# Minibinder replacements against a Bifidobacterium GTP-binding protein

The target was a GTP-binding protein from Bifidobacterium, possibly a single domain of it: MFNVDDSELQNSELKKKLADSVAPAPAIFLNAQFESELTELDEADAREMLQDAGLEESGLDQLARVGFDILGLQTFLTAGEKEVRAWQIHKGWTAPQAAGVIHTDFEKGFIKAEVVSYDDFVDANGSMAKIKEEGKLRLEGKDYVMQDGDIVEFKFNVSKA

The starting binder was: QSFYEAMERFADANNFTFTFTDGDDDDGLRSLAFRRRSDDTSDDALVRALIFLYYAAKYLRRQ

The predicted pose of the binder on its target:
């Protein structure tokens, strides 16, 4: 992935040279400030901003298109008061296994997971109140197989009985 | 590297600090995070950060 300015983003010759330098790995070109601004817009305004810049797609769309599910990896997300974090796990892992990536004690002490799908989270613009009101917040047990992009809060027993 | 530089620039633009783990102890599994730098972080910035992290994590290749 290459972070470039607007003039470099329009430079096909430069992009070809950079892409050749990392081949066969995919090359992705983005302007990080521009991408941040795009995410503030609704879909129609974002499309217009892209067209005004002479772009067919955002850097985020490029990242999504070249995602590497072929490595047997997927992602879950946690969002707390201090941080938002994306965690890699292996495809097919259960909720206790995913919790274990955060801390090994969380797998052993697993009680349940509160899960929102990535699509439902984005559709609600991150409003947990709206997600709960629409019945989109799920409670999942130890047999739940994690889905890519799940936003999760684990509940676990930190004390031994 | 260009990937981590882009992550840091996105974090700076949205008032986060970028951190990560390289996954040396958990089968090479990595994590990427944006931590709040101040109380002024908006709800929209958190949503943008989550969207960006999701796609960045999909891009990040294991060695």
């Amino acid at each position: 992935m290459f972070n470039v300015d607007d003039s470099e983003l329009q430079n096909s010759e430069l992009k070809k040279k950079l892409a050749d330098s990392v081949a066969p790995a995919p090359a992705i070109f983005l302007n990080a400030q521009f991408e941040s601004e795009l995410t503030e817009l609704d879909e129609a305004d974002a499309r217009e901003m892209l067209q005004d810049a002479g772009l067919e797609e955002s850097g985020l769309d490029q990242l999504a298109r070249v995602g590497f599910d072929i490595l047997g990896l997927q992602t879950f997300l946690t969002a707390g008061e201090k941080e938002v974090r994306a965690w890699q796990i292996h495809k097919g892992w259960t909720a206790p296994q995913a919790a274990g990536v955060i801390h090994t004690d969380f797998e052993k002490g697993f009680i349940k997971a509160e899960v929102v799908s990535y699509d439902d989270f984005v559709d609600a613009n991150g409003s947990m109140a709206k997600i709960k009101e629409e019945g989109k917040l799920r409670l999942e047990g130890k047999d739940y197989v994690m889905q890519d992009g799940d936003i999760v809060e684990f509940k676990f027993n930190v004390s031994k009985a | 590297q260009s990937f981590y530089e882009a992550m840091e620039r996105f974090a700076d633009a949205n008032n986060f600090t970028f951190t990560f783990t390289d996954g040396d102890d958990d089968d090479g599994l990595r994590s990427l995070a944006f931590r709040r730098r101040s109380d002024d972080t908006s709800d929209d910035a958190l949503v943008r950060a989550l969207i960006f992290l999701y796609y960045a994590a999909k891009y990040l290749r294991r060695q």

All structures and effects described here came from computational prediction, not from measurement.

## Trial 1: D27Y and R36Y

D27Y with R36Y ranked level with the starting design, which remained the running best. The new Tyr27, in a loop, reached the target's Trp93. On the second strand, Tyr36 lay along target residues Glu81 to Val84, keeping the backbone hydrogen bond to Lys82 but losing arginine's bond to Glu81. The extra aromatic contact brought no net gain.

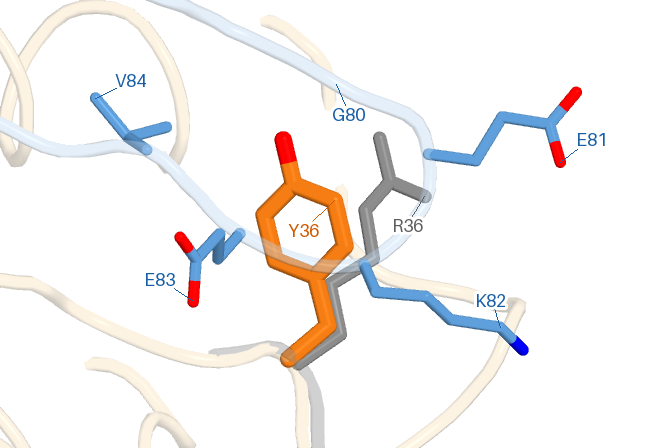
R36Y near target residues Gly80 to Val84, with the old side chain gray, the new one orange and the target blue. Throughout, dashed lines are the polar contacts of just the one model drawn; the text goes by what most predictions agree on, which may be fewer bonds.

## Trial 2: G28I and A33D

G28I plus A33D ranked lower. Asp33 formed a salt bridge with the target's Arg85 but also sat near its negative Glu83, which may have offset the benefit. Ile28 found no lasting contact, and the neighboring Leu29 left the target's His90 and Trp93, perhaps because the loop needed glycine's flexibility.

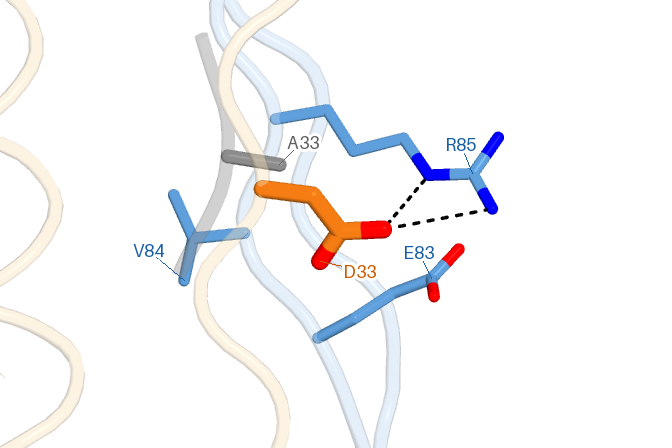
A33D beside the target's Glu83, Val84 and Arg85.

## Trial 3: R30L and L50A

R30L with L50A was computed to be unfavorable. Leu30 preserved the backbone bonds to the target's Gln88. On the second helix, Leu50 had filled a hydrophobic patch formed by the target's Leu77, Val84, Tyr118, Phe121 and Ile151, which alanine could only graze. That lost packing was the likelier cause.

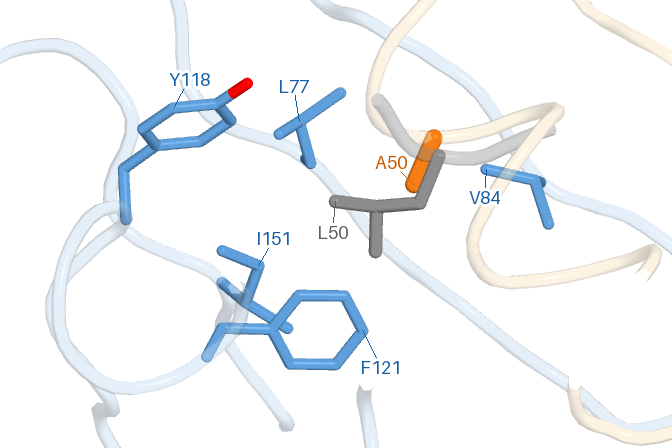
L50A amid the target's Leu77, Val84, Tyr118, Phe121 and Ile151.

## Trial 4: L46A and Y54H

Computed binding went up with L46A and Y54H, and this pair of helix replacements became the running best. Position 46 only brushed the target's Val84, before and after. His54 stayed against the target's Tyr118 but gave up tyrosine's other contacts, including a hydrogen bond to Asp148. The binder shifted, bringing its Val47 onto the target's Phe121 and its Ala49 onto Val84, so smaller side chains may have let the helix settle better.

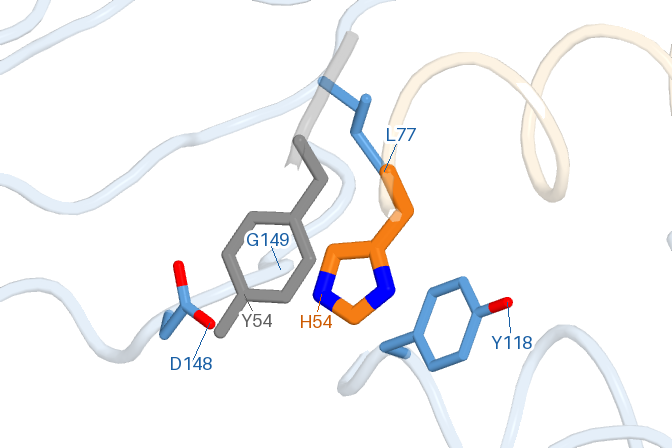
Y54H with the target's Leu77, Tyr118, Asp148 and Gly149.

## Trial 5: L29P and L50A

L29P with L50A ranked worse than the new running best. Pro29 surrendered most of leucine's contact with the target's Gln88 to Trp93 stretch. In a shifted pose, Ala50 held only Phe121 of the target's hydrophobic patch. A second decline involving L50A suggested that this site needed bulk.

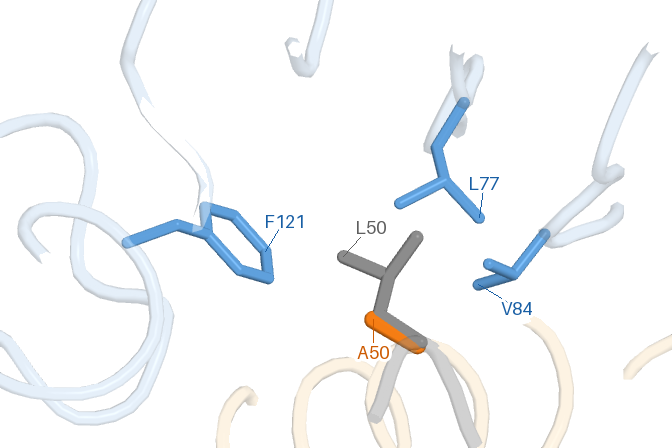
L50A near the target's Leu77, Val84 and Phe121, with the old binder laid onto the new pose.

## Trial 6: A6Q, L29P, R36P and T41I

Together, A6Q, L29P, R36P and T41I were predicted to be helpful, and all were carried forward. Thr41 had made no stable contact, whereas Ile41 rested on the target's Glu81 and Glu83 and formed a backbone hydrogen bond with Glu81. Pro36, lacking an amide hydrogen, lost the backbone bond to the target's Lys82 but still lay against it. Gln6 and Pro29 had little target contact. The new loop contact in this shifted pose plausibly helped, though no replacement was isolated.

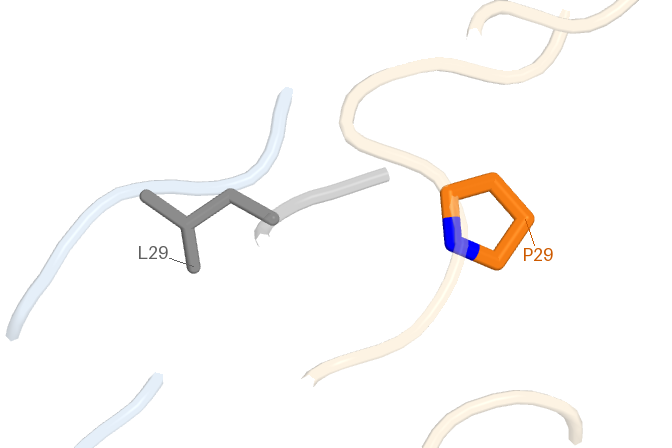
L29P with the old binder laid onto the new pose and no target residue close enough to draw.

## Trial 7: D27A and I41V

D27A and I41V lowered computed binding. Position 27 remained at the fringe of the interface. Val41, just one carbon smaller than isoleucine, lost its hold on the target's Glu81 and Glu83, and the binder's Pro36 left Lys82 as the pose moved. This supported an anchoring role for Ile41.

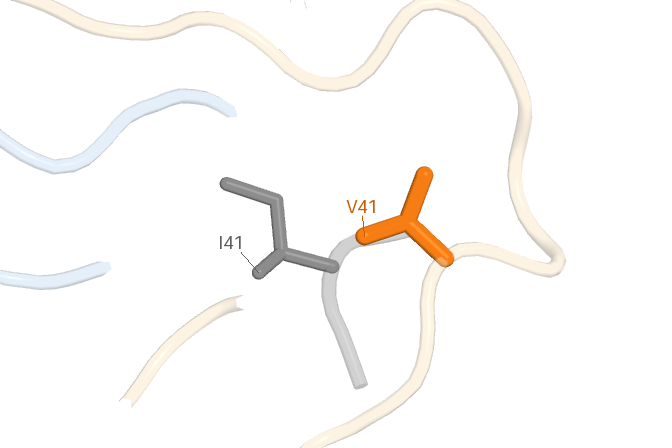
I41V with the old binder laid onto the new pose and no target residue within drawing range.

## Trial 8: D40E and I51R

D40E with I51R ranked far lower. The longer Glu40 lost the loop's salt bridge to the target's Lys82. Arg51 reached the target's Thr39 and Val122, where isoleucine had merely skimmed Tyr118. Either the missing bridge or a new charge on the helix's largely hydrophobic face could have been responsible.

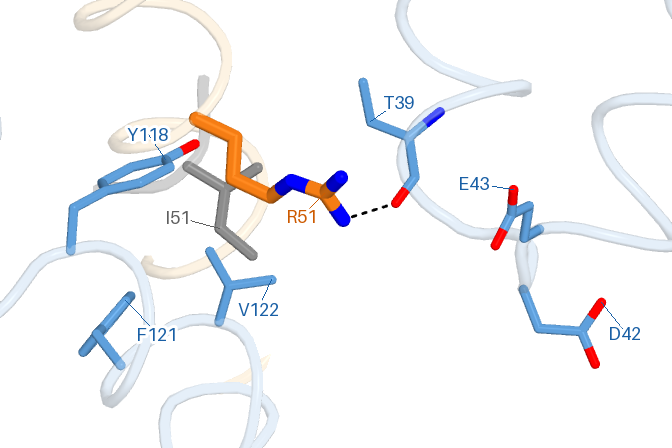
I51R near the target's Thr39, Glu43, Tyr118 and Val122.

## Trial 9: H54A and K58A

H54A plus K58A was predicted to be harmful. Ala54 still touched the target's Tyr118, but Ala58 lost lysine's packing against Ala64 and Phe68 and its salt bridge to Asp148. The binder also moved, and the effects of the two truncations could not be separated.

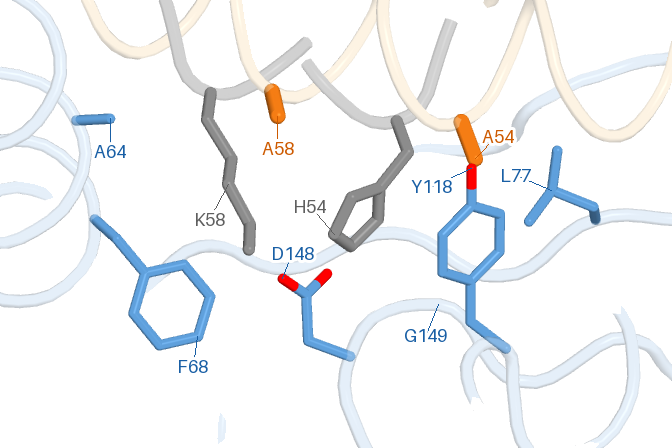
H54A and K58A with the target's Ala64, Phe68, Tyr118 and Asp148.

## Trial 10: S31V, I51Q, K58N and Q63S

The combination of S31V, I51Q, K58N and Q63S ranked much worse. No reliable pose emerged, so the new contacts were unknown. Valine could not supply Ser31's side-chain hydrogen bond to the target's Arg85, nor asparagine Lys58's salt bridge, and position 51 became polar. Gln63 had had no regular contact to lose.

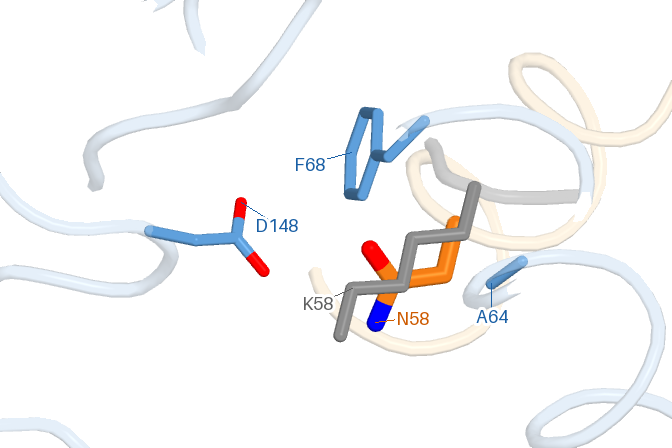
K58N laid onto the earlier pose, near the target's Ala64, Phe68 and Asp148.

## Trial 11: P29V and R30F

P29V with R30F was predicted to be harmless but no improvement, and was not kept. Both new loop side chains leaned on the target's Gln88, and the backbone bond from position 30 survived. As the pose shifted, the binder's Arg61 replaced Lys58 as the partner of the target's Asp148, suggesting that either could serve.

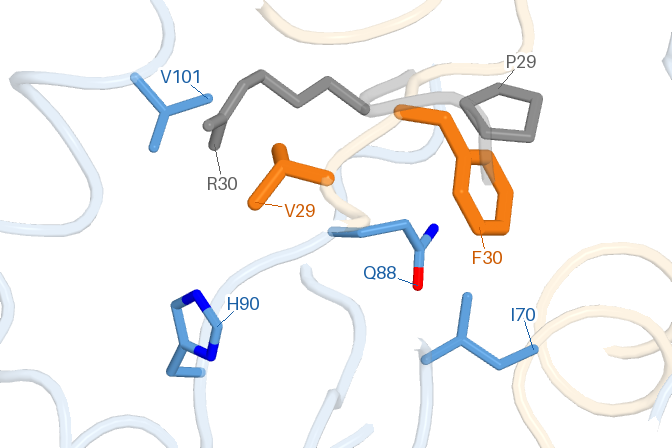
P29V and R30F near the target's Ile70, Gln88 and His90, with the old binder laid onto the new pose.

## Trial 12: F10N, A33I, L53N and R61Q

Computed binding fell sharply with F10N, A33I, L53N and R61Q. The variant could not be placed with confidence. Leu53 had covered the target's Val84 and Arg85, a role poorly suited to polar asparagine, and Arg61 had contacted Phe68 and Gln88. Isoleucine added bulk opposite the target's Glu83 and Arg85, while losing Phe10, which had little target contact, might have disturbed the binder's fold.

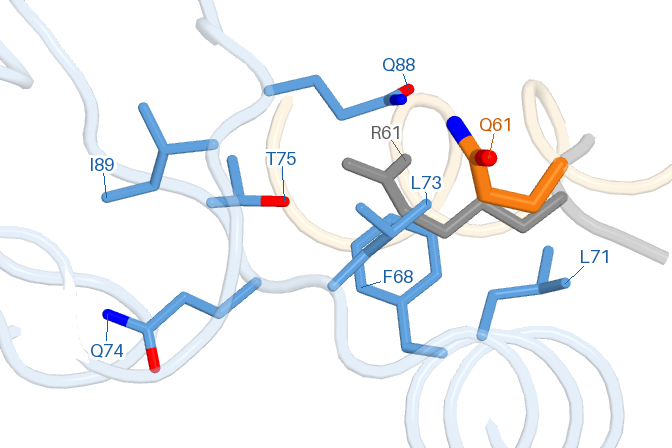
R61Q near the target's Phe68, Gln74, Thr75 and Gln88.

## Trial 13: D40V and I51E

D40V with I51E was computed to be strongly unfavorable. Val40 removed a like-charge encounter with the target's Glu81, but also the salt bridge to Lys82. Glu51 scarcely reached the target, and the binder's Leu50 slipped off Ala79 in an altered pose. As in trial 8, losing Asp40 coincided with placing a charge at 51, leaving the cause ambiguous.

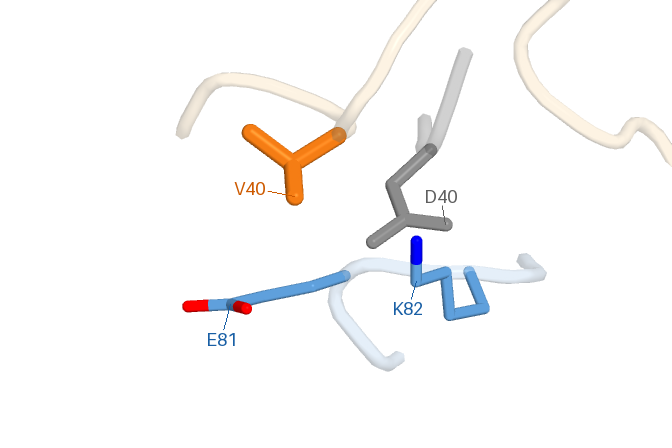
D40V beside the target's Glu81 and Lys82.

## Trial 14: I51V and R61K

Although chemically conservative, I51V and R61K ranked lower. Val51 had only marginal contact, much like isoleucine. Lys61 moved to the target's Leu71, giving up arginine's packing on Phe68 and hydrogen bond to Gln88. Positive charge alone may not have substituted for arginine's flat, hydrogen-bonding tip.

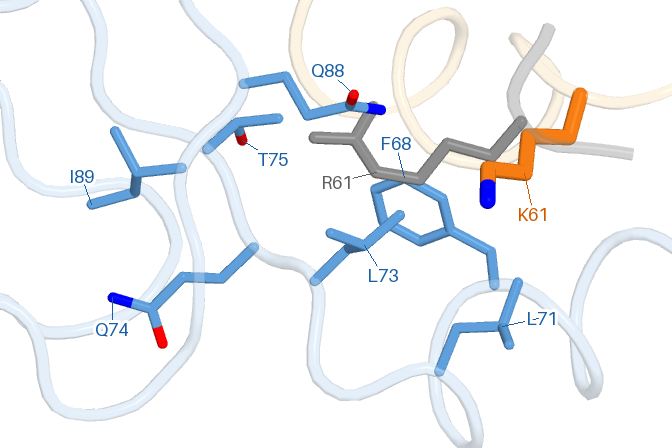
R61K among the target's Phe68, Leu71, Thr75 and Gln88.

## Trial 15: R30L and K58R

R30L with K58R ranked higher and became the running best. The local contacts did not explain this: Leu30 traded the backbone bond with the target's Gln88 for contact with Gly67, and Arg58 left Asp148 for the similarly charged Arg47. The gain may have come from repositioning, which brought the binder's Leu53, Tyr55 and Tyr59 onto the target's Ala86, Ala46 and Leu50, respectively. The binder's Arg61 now bridged to Asp148.

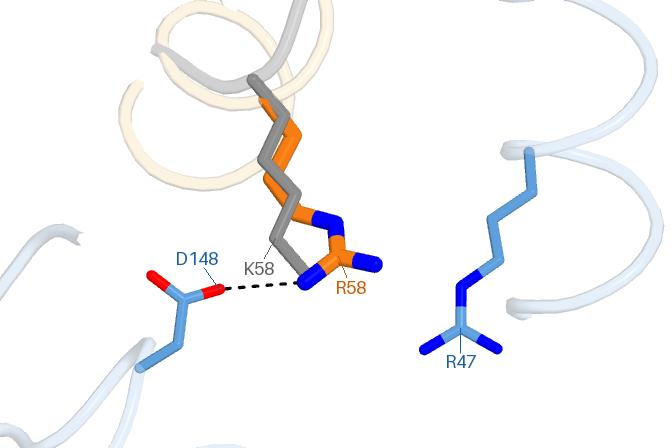
K58R with the target's Arg47 and Asp148, the old binder laid onto the new pose.

## Trial 16: F20M, D40S, L53R and Q63Y

F20M, D40S, L53R and Q63Y were predicted to be very harmful as a set. No trustworthy pose remained. Phe20 and Gln63 had touched the target's Ala64 and Arg65, and serine lacked Asp40's charge for pairing with Lys82. Arginine at 53 put a charge where leucine had lain on the target's Val84, Arg85 and Ala86, probably a poor fit.

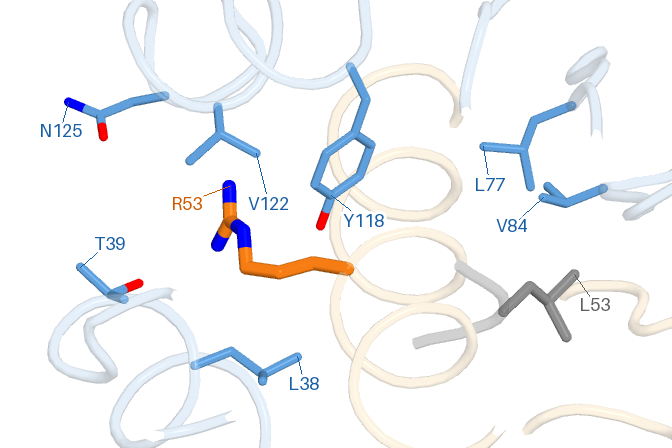
L53R laid onto the earlier pose, near the target's Leu38, Leu77, Val84 and Tyr118.

## The final design and the target's preferences

The overall best came from trial 15 and ranked far above the start. It carried A6Q, L29P, R30L, R36P, T41I, L46A, Y54H and K58R: QSFYEQMERFADANNFTFTFTDGDDDDGPLSLAFRPRSDDISDDAAVRALIFLHYAARYLRRQ

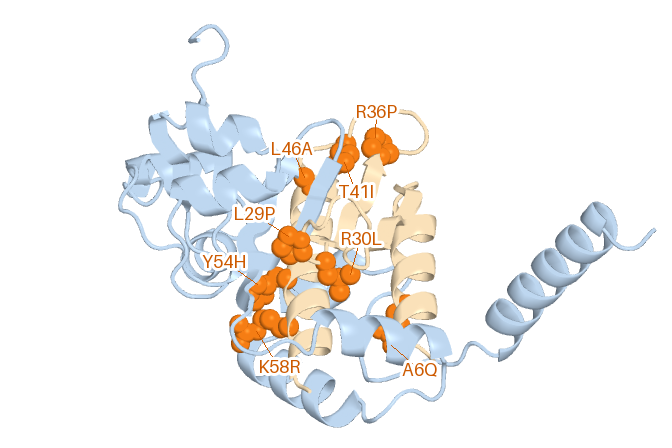
The final complex, with the target pale blue, the binder pale orange and side chains changed from the start as orange spheres.

The predictions favored a binder strand paired with the target's, through backbone bonds from Leu32 to Ala86 and from Phe34 to Val84. Alongside it, the binder's Ser31 hydrogen-bonded to Arg85 and its Arg35 paired with Glu83. In the following loop, they favored Asp40 opposite the target's Lys82 and Ile41 against Glu81 and Glu83.

On the binder's helix, they favored leucine at 50 for the hydrophobic patch around the target's Leu77 and Phe121, leucine at 53 over Val84, and arginine at 61 near Phe68 and Asp148. The smaller Ala46 and His54 were favored as a pair. Ile51 was worth keeping despite its sparse contacts, since every variant that changed it ranked lower.

Changes to avoid were shrinking binder positions 41 or 50, making 51 or 53 polar or charged, removing Asp40, and putting a short neutral side chain at 58. Because replacements always came in groups, each of these preferences remained an inference.